An asparagine in a loop is the landmark of this site: in the starting model, the binder's backbone hydrogen-bonds to it while side chains gather around it. It belongs to the target, a DUF4279 domain-containing protein from Leptospira, of which the sequence here may be one domain.

Target sequence: MCYYITATIPNHINLIKTSEILENHNLRFEEIINPSILNQTSNLYFYFRPTTGICDCETILGSKINSHQSTISKLEKKGWSKTKINRWLSEKVRYELKQKSNSEVLKKSNLLETEFWHQLILEFFSMNLCNEFGLLIHWYEGPLEEEFKLKSILKINSNHLPNSFFEEMENDILYLFQK

Starting minibinder, 63 residues long: NIKVYTIKINHKGKEYRFDAFKLEGRYFVQFLVLSDVESITPEEYVELTRRAKRAFKRLLRAQ

Here is the predicted structure of the unmutated complex.
Amino acid sequence: MCYYITATIPNHINLIKTSEILENHNLRFEEIINPSILNQTSNLYFYFRPTTGICDCETILGSKINSHQSTISKLEKKGWSKTKINRWLSEKVRYELKQKSNSEVLKKSNLLETEFWHQLILEFFSMNLCNEFGLLIHWYEGPLEEEFKLKSILKINSNHLPNSFFEEMENDILYLFQK
Amino acid sequence: NIKVYTIKINHKGKEYRFDAFKLEGRYFVQFLVLSDVESITPEEYVELTRRAKRAFKRLLRAQ
């Protein structure tokens, strides 16, 4: 079980050109047949995994360093006070920053990773392959066909993104970038 | 450069057509008619796609 970076593209897209662009970036079109996602998107998109590693937990998008919300909710249900939760969160964030703080290579990699996804999406648009490109991060506990509910589907203007947009992406939100 | 085949799958009295091709050792199928995708259930999408890919693989082996 791991976080996976997954994507959506329109079902009418030129798949040959799509595959060529992805392969040029060492990605691939590995379609995921997930009935739950098909239902929530009305069959309108291919749903696929572009990355080729075992999982995406070590990436900026997949690590979800700023997405402790599920754990916070669990601790609240267990009766933890806000003070105790804030202390835990503060210590967790400090530990995670120590893992990253003394590496210029790590900072450069994070910048390159977030800029990569933005530029990939813009490349699809500039080539007129599609007018929408979706990104979705999900924690898969089992097979890639497992049922899960999207928290929301958001339409995002691809030309007006804050610098931190990709670092602040939440899991289980389908971000549909618009041309 | 890449040869594209048409695969036909009959389901509940309707013919569904797919573009199919092989690229770098992998097999791809895509509904030819977009409105067909909109008219079927997710379960039908899964079944038809699986059947189309299987039929495409058999077509290539027969050549």

Every structure and outcome here comes from computational prediction, and no binding has been measured.

That asparagine is target Asn43. The binder's helices surround it and reach target Ile33 and Leu38, while its strands cover target Leu15, Ile16 and Phe29. The starting design is the current lead until a mutant displaces it.

## Mutant 1: Q30S and P42G

Q: Binder Gln30, on strand 3, hydrogen-bonds to the backbone of target Asn11 and Ile13 and rests against Leu15 and Phe46. Binder Pro42, in helix 2, lies on target Leu38 and Asn39. What do Q30S and P42G do?

A: The mutant is predicted to bind worse and is set aside. It docks differently, with Ser30 hydrogen-bonding to target Lys151 and Glu170 and Gly42 grazing the region around target Leu161. Both residues shrink, which probably loosens the original fit, but their effects cannot be separated.

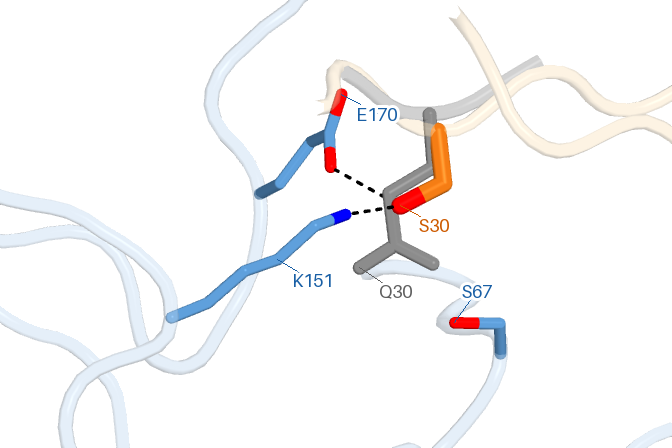
Q30S near target Ser67, Lys151 and Glu170, with the old binder laid onto the new pose (old side chain gray, new one orange, target residues blue). Throughout, dashed lines are the polar contacts of just the one model drawn; only those that persist from model to model count as bonds in the text.

## Mutant 2: V29S

Q: Binder Val29, on strand 3, only brushes target Leu15 and Phe46. How does V29S fare?

A: It is a far poorer predicted binder, with no reliable placement on the target, and is dropped. Such faint contacts do not explain this. Valine suits strands, so it may support the binder's own fold.

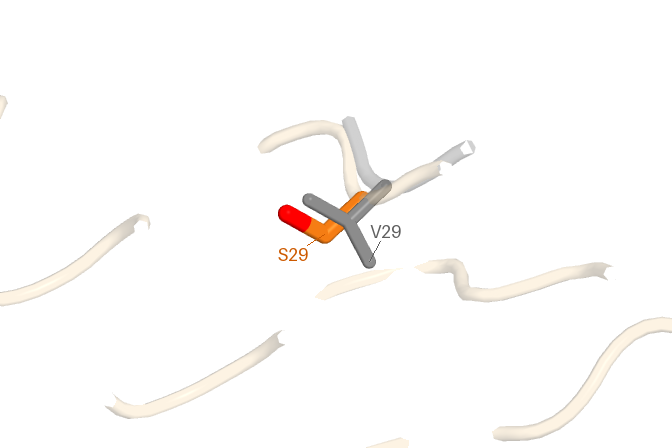
V29S, with no target residue near enough to draw.

## Mutant 3: L23S

Q: Binder Leu23, on strand 2, makes glancing contact with target Ser19. What follows from L23S?

A: Predicted binding is about unchanged, and the current lead stays. Ser23 keeps no consistent contact with the target, suggesting that the leucine contributes little.

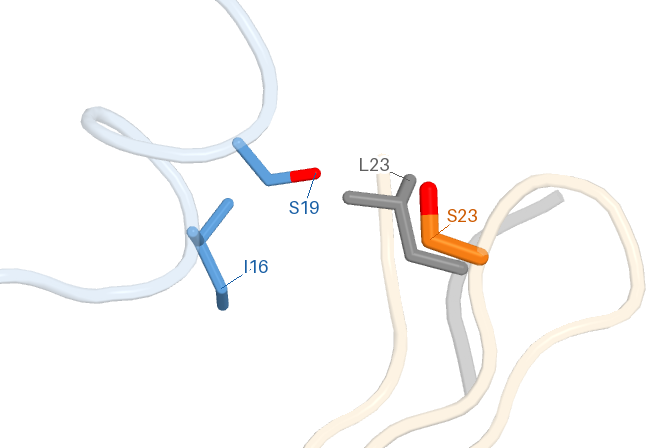
L23S with target Ile16 and Ser19.

## Mutant 4: F21H and Q30R

Q: Binder Phe21, on strand 2, covers target Leu15 and Ile16, while binder Gln30 bonds to the backbone of target Asn11 and Ile13. What happens with F21H and Q30R?

A: The modelled interface deteriorates sharply, leaving no trustworthy pose, and neither replacement is kept. Histidine is a more polar partner for two hydrocarbon side chains, and arginine cannot both donate and accept hydrogen bonds as glutamine's amide does. Either could be responsible.

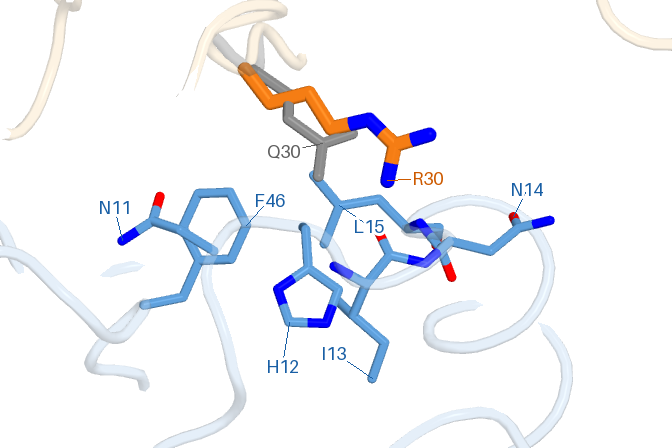
Q30R laid onto the earlier pose, with target Asn11, Ile13, Leu15 and Phe46.

## Mutant 5: E38R and Y45A

Q: Binder Glu38, in helix 1, touches target Leu44. Binder Tyr45, in helix 2, hydrogen-bonds to target Asn11 and leans on Leu38 and Asn43. What comes of E38R with Y45A?

A: The mutant underperforms badly in silico and is discarded. It cannot be docked with confidence. Alanine presumably leaves a gap where the ring sits, although the charge reversal may also matter.

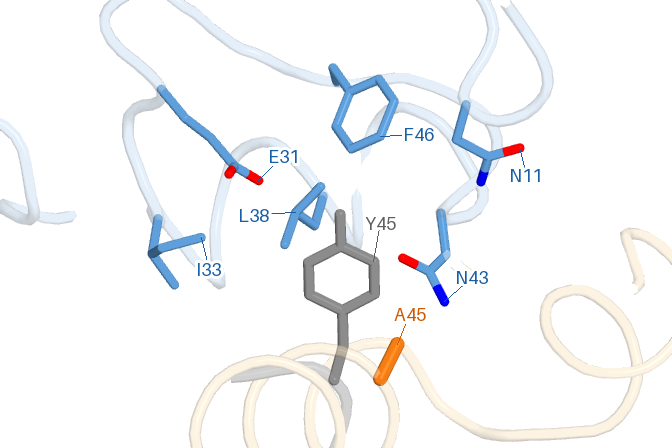
Y45A with target Asn11, Glu31, Leu38 and Asn43.

## Mutant 6: R26P and Q30F

Q: Binder Arg26, on strand 3, forms a salt bridge with target Glu30, bonds to the backbone of Phe29 and lies against the like-charged Arg28. Binder Gln30 holds the backbone of target Asn11 and Ile13. How do R26P and Q30F compare?

A: This mutant is predicted to bind far worse and has no dependable pose, so the current lead stands. Proline tends to disrupt strands, and neither new side chain can hydrogen-bond. Both are plausible causes.

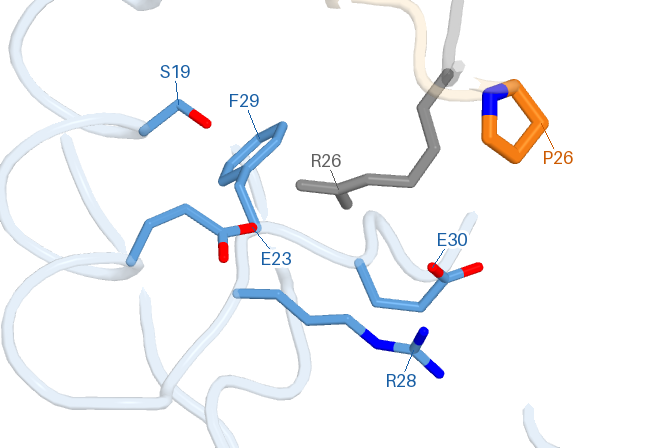
R26P laid onto the earlier pose, with target Arg28, Phe29 and Glu30.

## Mutant 7: L23F and V37L

Q: Binder Leu23 skims target Ser19. Binder Val37, in helix 1, sits against target Asn43 and bonds to it through its own backbone. What do L23F and V37L bring?

A: The mutant is a better predicted binder and becomes the current lead. Phe23 spreads over Ser19, Glu20 and Glu23 on a target helix, while Leu37 keeps the backbone bond and reaches target Asn11. Elsewhere, the close approach of binder Glu24 to the like charge of target Glu23 disappears, as do binder Arg26's packing against target Arg28 and binder Tyr45's bond to target Asn11. The larger side chains probably cover more surface, though neither can take sole credit.

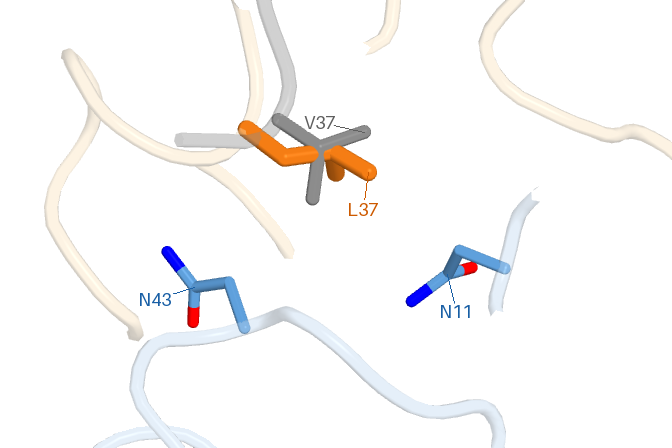
V37L with target Asn11 and Asn43.

## Mutant 8: L37Q

Q: Binder Leu37 now touches target Asn11, with its backbone bonded to target Asn43. What is the effect of L37Q?

A: The modelled interface deteriorates severely, no convincing pose emerges, and leucine stays. Glutamine has the same backbone, so the likely trouble is its polar side chain, even beside polar neighbours.

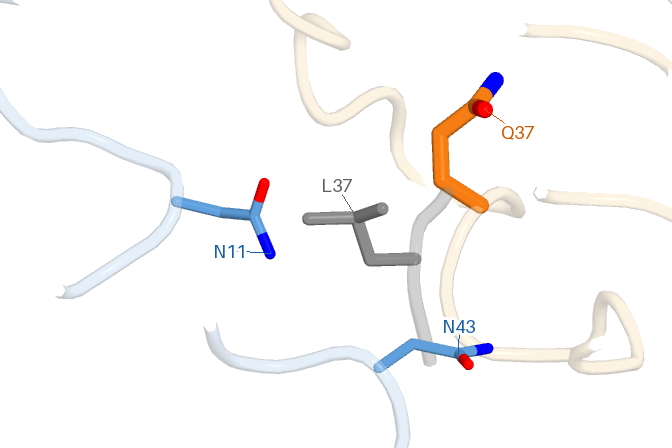
L37Q laid onto the earlier pose, with target Asn11 and Asn43.

## Mutant 9: Q30M and P42M

Q: Binder Gln30 still bonds to the target backbone beside Leu15 and Phe46, and binder Pro42 meets target Pro35, Leu38 and Asn39. How do Q30M and P42M fare?

A: The pair underperforms heavily in silico and is dropped, its placement uncertain. Methionine is close to glutamine in size but lacks the amide, and it has none of proline's rigidity. Either loss might account for the result.

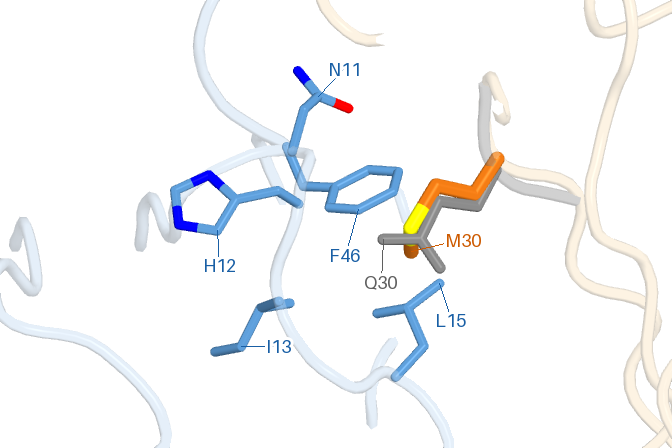
Q30M laid onto the earlier pose, with target Asn11, Ile13, Leu15 and Phe46.

## Mutant 10: Y45R

Q: In the current lead, binder Tyr45 hydrogen-bonds to target Glu31 and rests on Leu38 and Asn43. What does Y45R do?

A: The modelled interface improves, making this the current lead. Arg45 forms a salt bridge with target Glu31, lies along Leu38 and bonds to the backbone of the target's Asn43 and Tyr45. Binder Leu34 and Leu37 gain contact with target Leu44, and binder Arg26 again meets target Arg28. Arginine seems to fit because its long stem preserves packing while its charged tip serves both an acid and backbone oxygens.

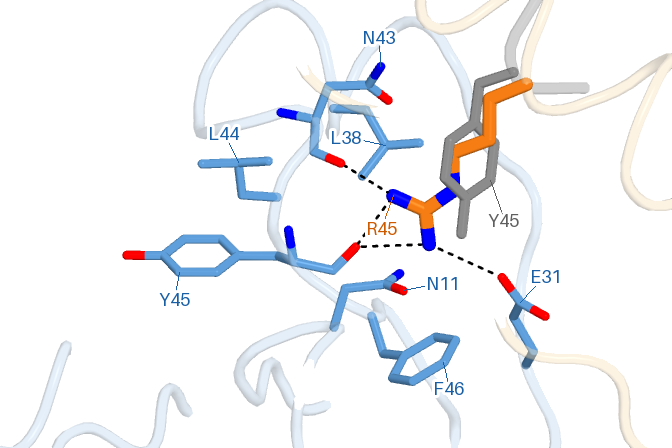
Y45R with target Glu31, Leu38, Asn43 and Tyr45.

## Mutant 11: E43K

Q: Binder Glu43, in helix 2, lies against target Pro35. What happens when E43K reverses its charge?

A: The mutant is predicted to bind about equally well and is not adopted. Lys43 touches the same proline, so charge probably matters little here. Binder Arg26 loses its salt bridge to target Glu30, and binder Pro42 its contact with target Asn43, without evident net cost.

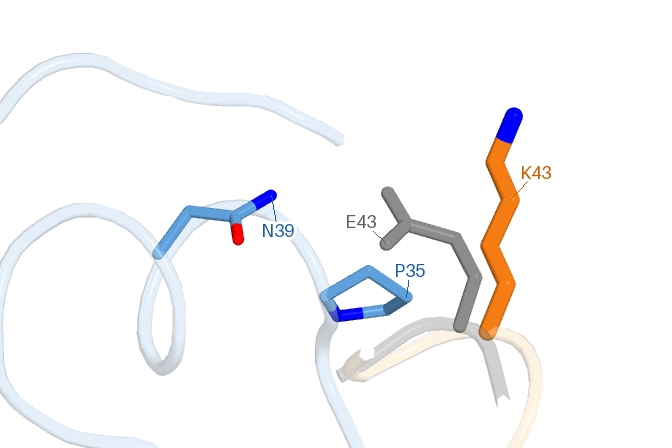
E43K with target Pro35 and Asn39.

## Mutant 12: L37H

Q: Binder Leu37 contacts target Asn11 and Leu44, alongside its backbone bond to Asn43. What follows from L37H?

A: It is a poorer predicted binder, so leucine remains. His37 keeps the Asn11 contact and the backbone bond, but binder positions 34, 37 and 38 all let go of target Leu44. Binder Arg45 trades its salt bridge with target Glu31 for a hydrogen bond to target Asn11. As with glutamine, a more polar side chain appears ill suited to this position.

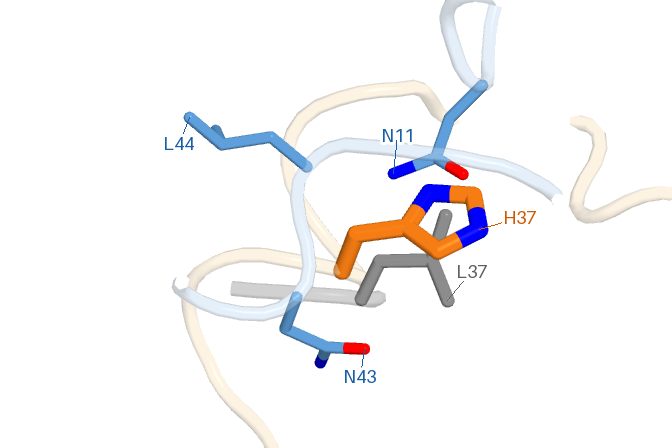
L37H with target Asn11, Asn43 and Leu44.

## Mutant 13: F28L and L34A

Q: Binder Phe28, on strand 3, sits against target Leu15 and Phe29. Binder Leu34, in helix 1, touches target His12 and Leu44. What comes of F28L and L34A?

A: The mutant performs much the same in silico, and the current lead is retained. Leu28 still meets target Phe29, and Ala34 target His12. Helix 1 loses contact with target Leu44 and binder Arg26 loses its salt bridge, while binder Arg45 gains a bond to target Asn11. Losing Leu44 alone therefore seems insufficient to explain the L37H result.

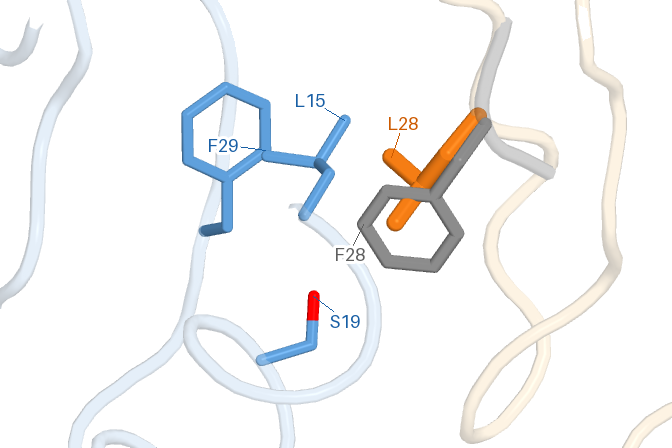
F28L with target Leu15, Ser19 and Phe29.

## Mutant 14: F23I and F28Y

Q: Binder Phe23 covers target Ser19, Glu20 and Glu23, and binder Phe28 meets target Leu15 and Phe29. How do F23I and F28Y compare?

A: The mutant is predicted to bind worse and is set aside. Ile23 touches target Ile16 instead, Tyr28 retains only target Phe29, and binder Glu24 parts from target Glu23. A shorter, branched side chain may fail to span the helix surface, though this pair alone cannot assign the cause.

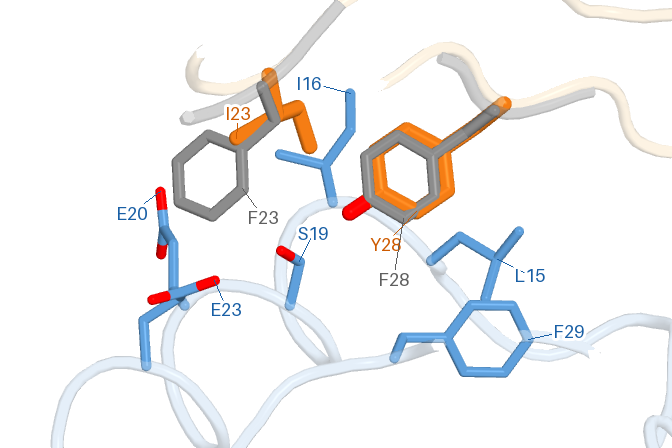
F23I and F28Y with target Leu15, Ile16, Ser19, Glu20, Glu23 and Phe29.

## Mutant 15: F23W and V46W

Q: Binder Phe23 spans target Ser19, Glu20 and Glu23, while binder Val46, in helix 2, rests on target Ile33 and Pro35. What do F23W and V46W bring?

A: The modelled interface deteriorates, and neither replacement is kept. Trp23 reaches only target Ser19 and Glu20, Trp46 only target Ile33, and binder Glu24 again leaves target Glu23. One or both tryptophans may be too bulky to settle closely.

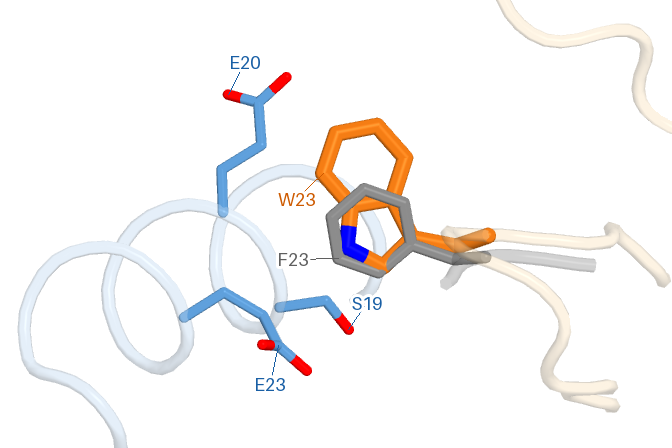
F23W with target Ser19, Glu20 and Glu23.

## Mutant 16: F28Y

Q: Binder Phe28 lies on target Leu15 and Phe29. What does F28Y do by itself?

A: Predicted binding is essentially level, so the current lead stays. Tyr28 keeps both contacts and adds target Ser19, while binder Arg26 loses its salt bridge to target Glu30. The hydroxyl seems tolerated, which points to F23I as the likely liability in mutant 14.

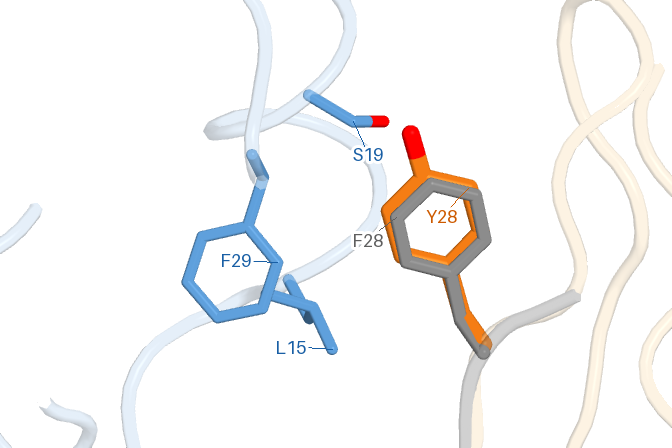
F28Y with target Leu15, Ser19 and Phe29.

## What the predictions favor

The best design is mutant 10, which carries L23F, V37L and Y45R. Its interface is modelled with confidence, and it is predicted to bind far better than the start.

Final sequence: NIKVYTIKINHKGKEYRFDAFKFEGRYFVQFLVLSDLESITPEERVELTRRAKRAFKRLLRAQ

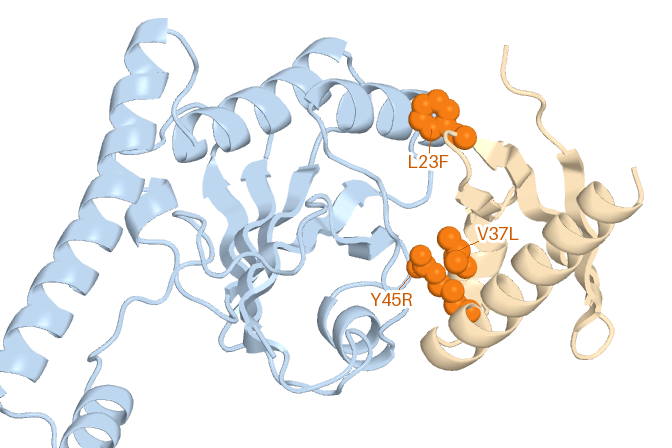
The final complex, with the target pale blue, the binder pale orange and the side chains changed by L23F, V37L and Y45R as orange spheres.

On the binder's helices, the predictions favor arginine at position 45, pairing with target Glu31 and the backbone near Asn43. This is the only gain traced to a single replacement. They also favor an aliphatic side chain such as leucine at binder position 37, with the backbones of positions 37 and 40 bonded to target Asn43. Compact Pro42 and Val46 suit the target surface around Ile33, Pro35 and Leu38, although neither is tested alone.

On the binder's strands, they favor phenylalanine at 21 and 23 against the target helix, Gln30 bonded to the backbone of target Asn11 and Ile13, and Arg26 bonded to that of target Phe29. These preferences rest on paired replacements, and Arg26's salt bridge appears dispensable. Binder positions 28, 34 and 43 tolerate the changes tried.

The predictions argue against glutamine or histidine at binder position 37, serine at 29, probably isoleucine at 23, and tryptophans at 23 and 46 together. Every mutant that gives up Gln30 is also a poorer predicted binder, so they favor leaving that amide in place.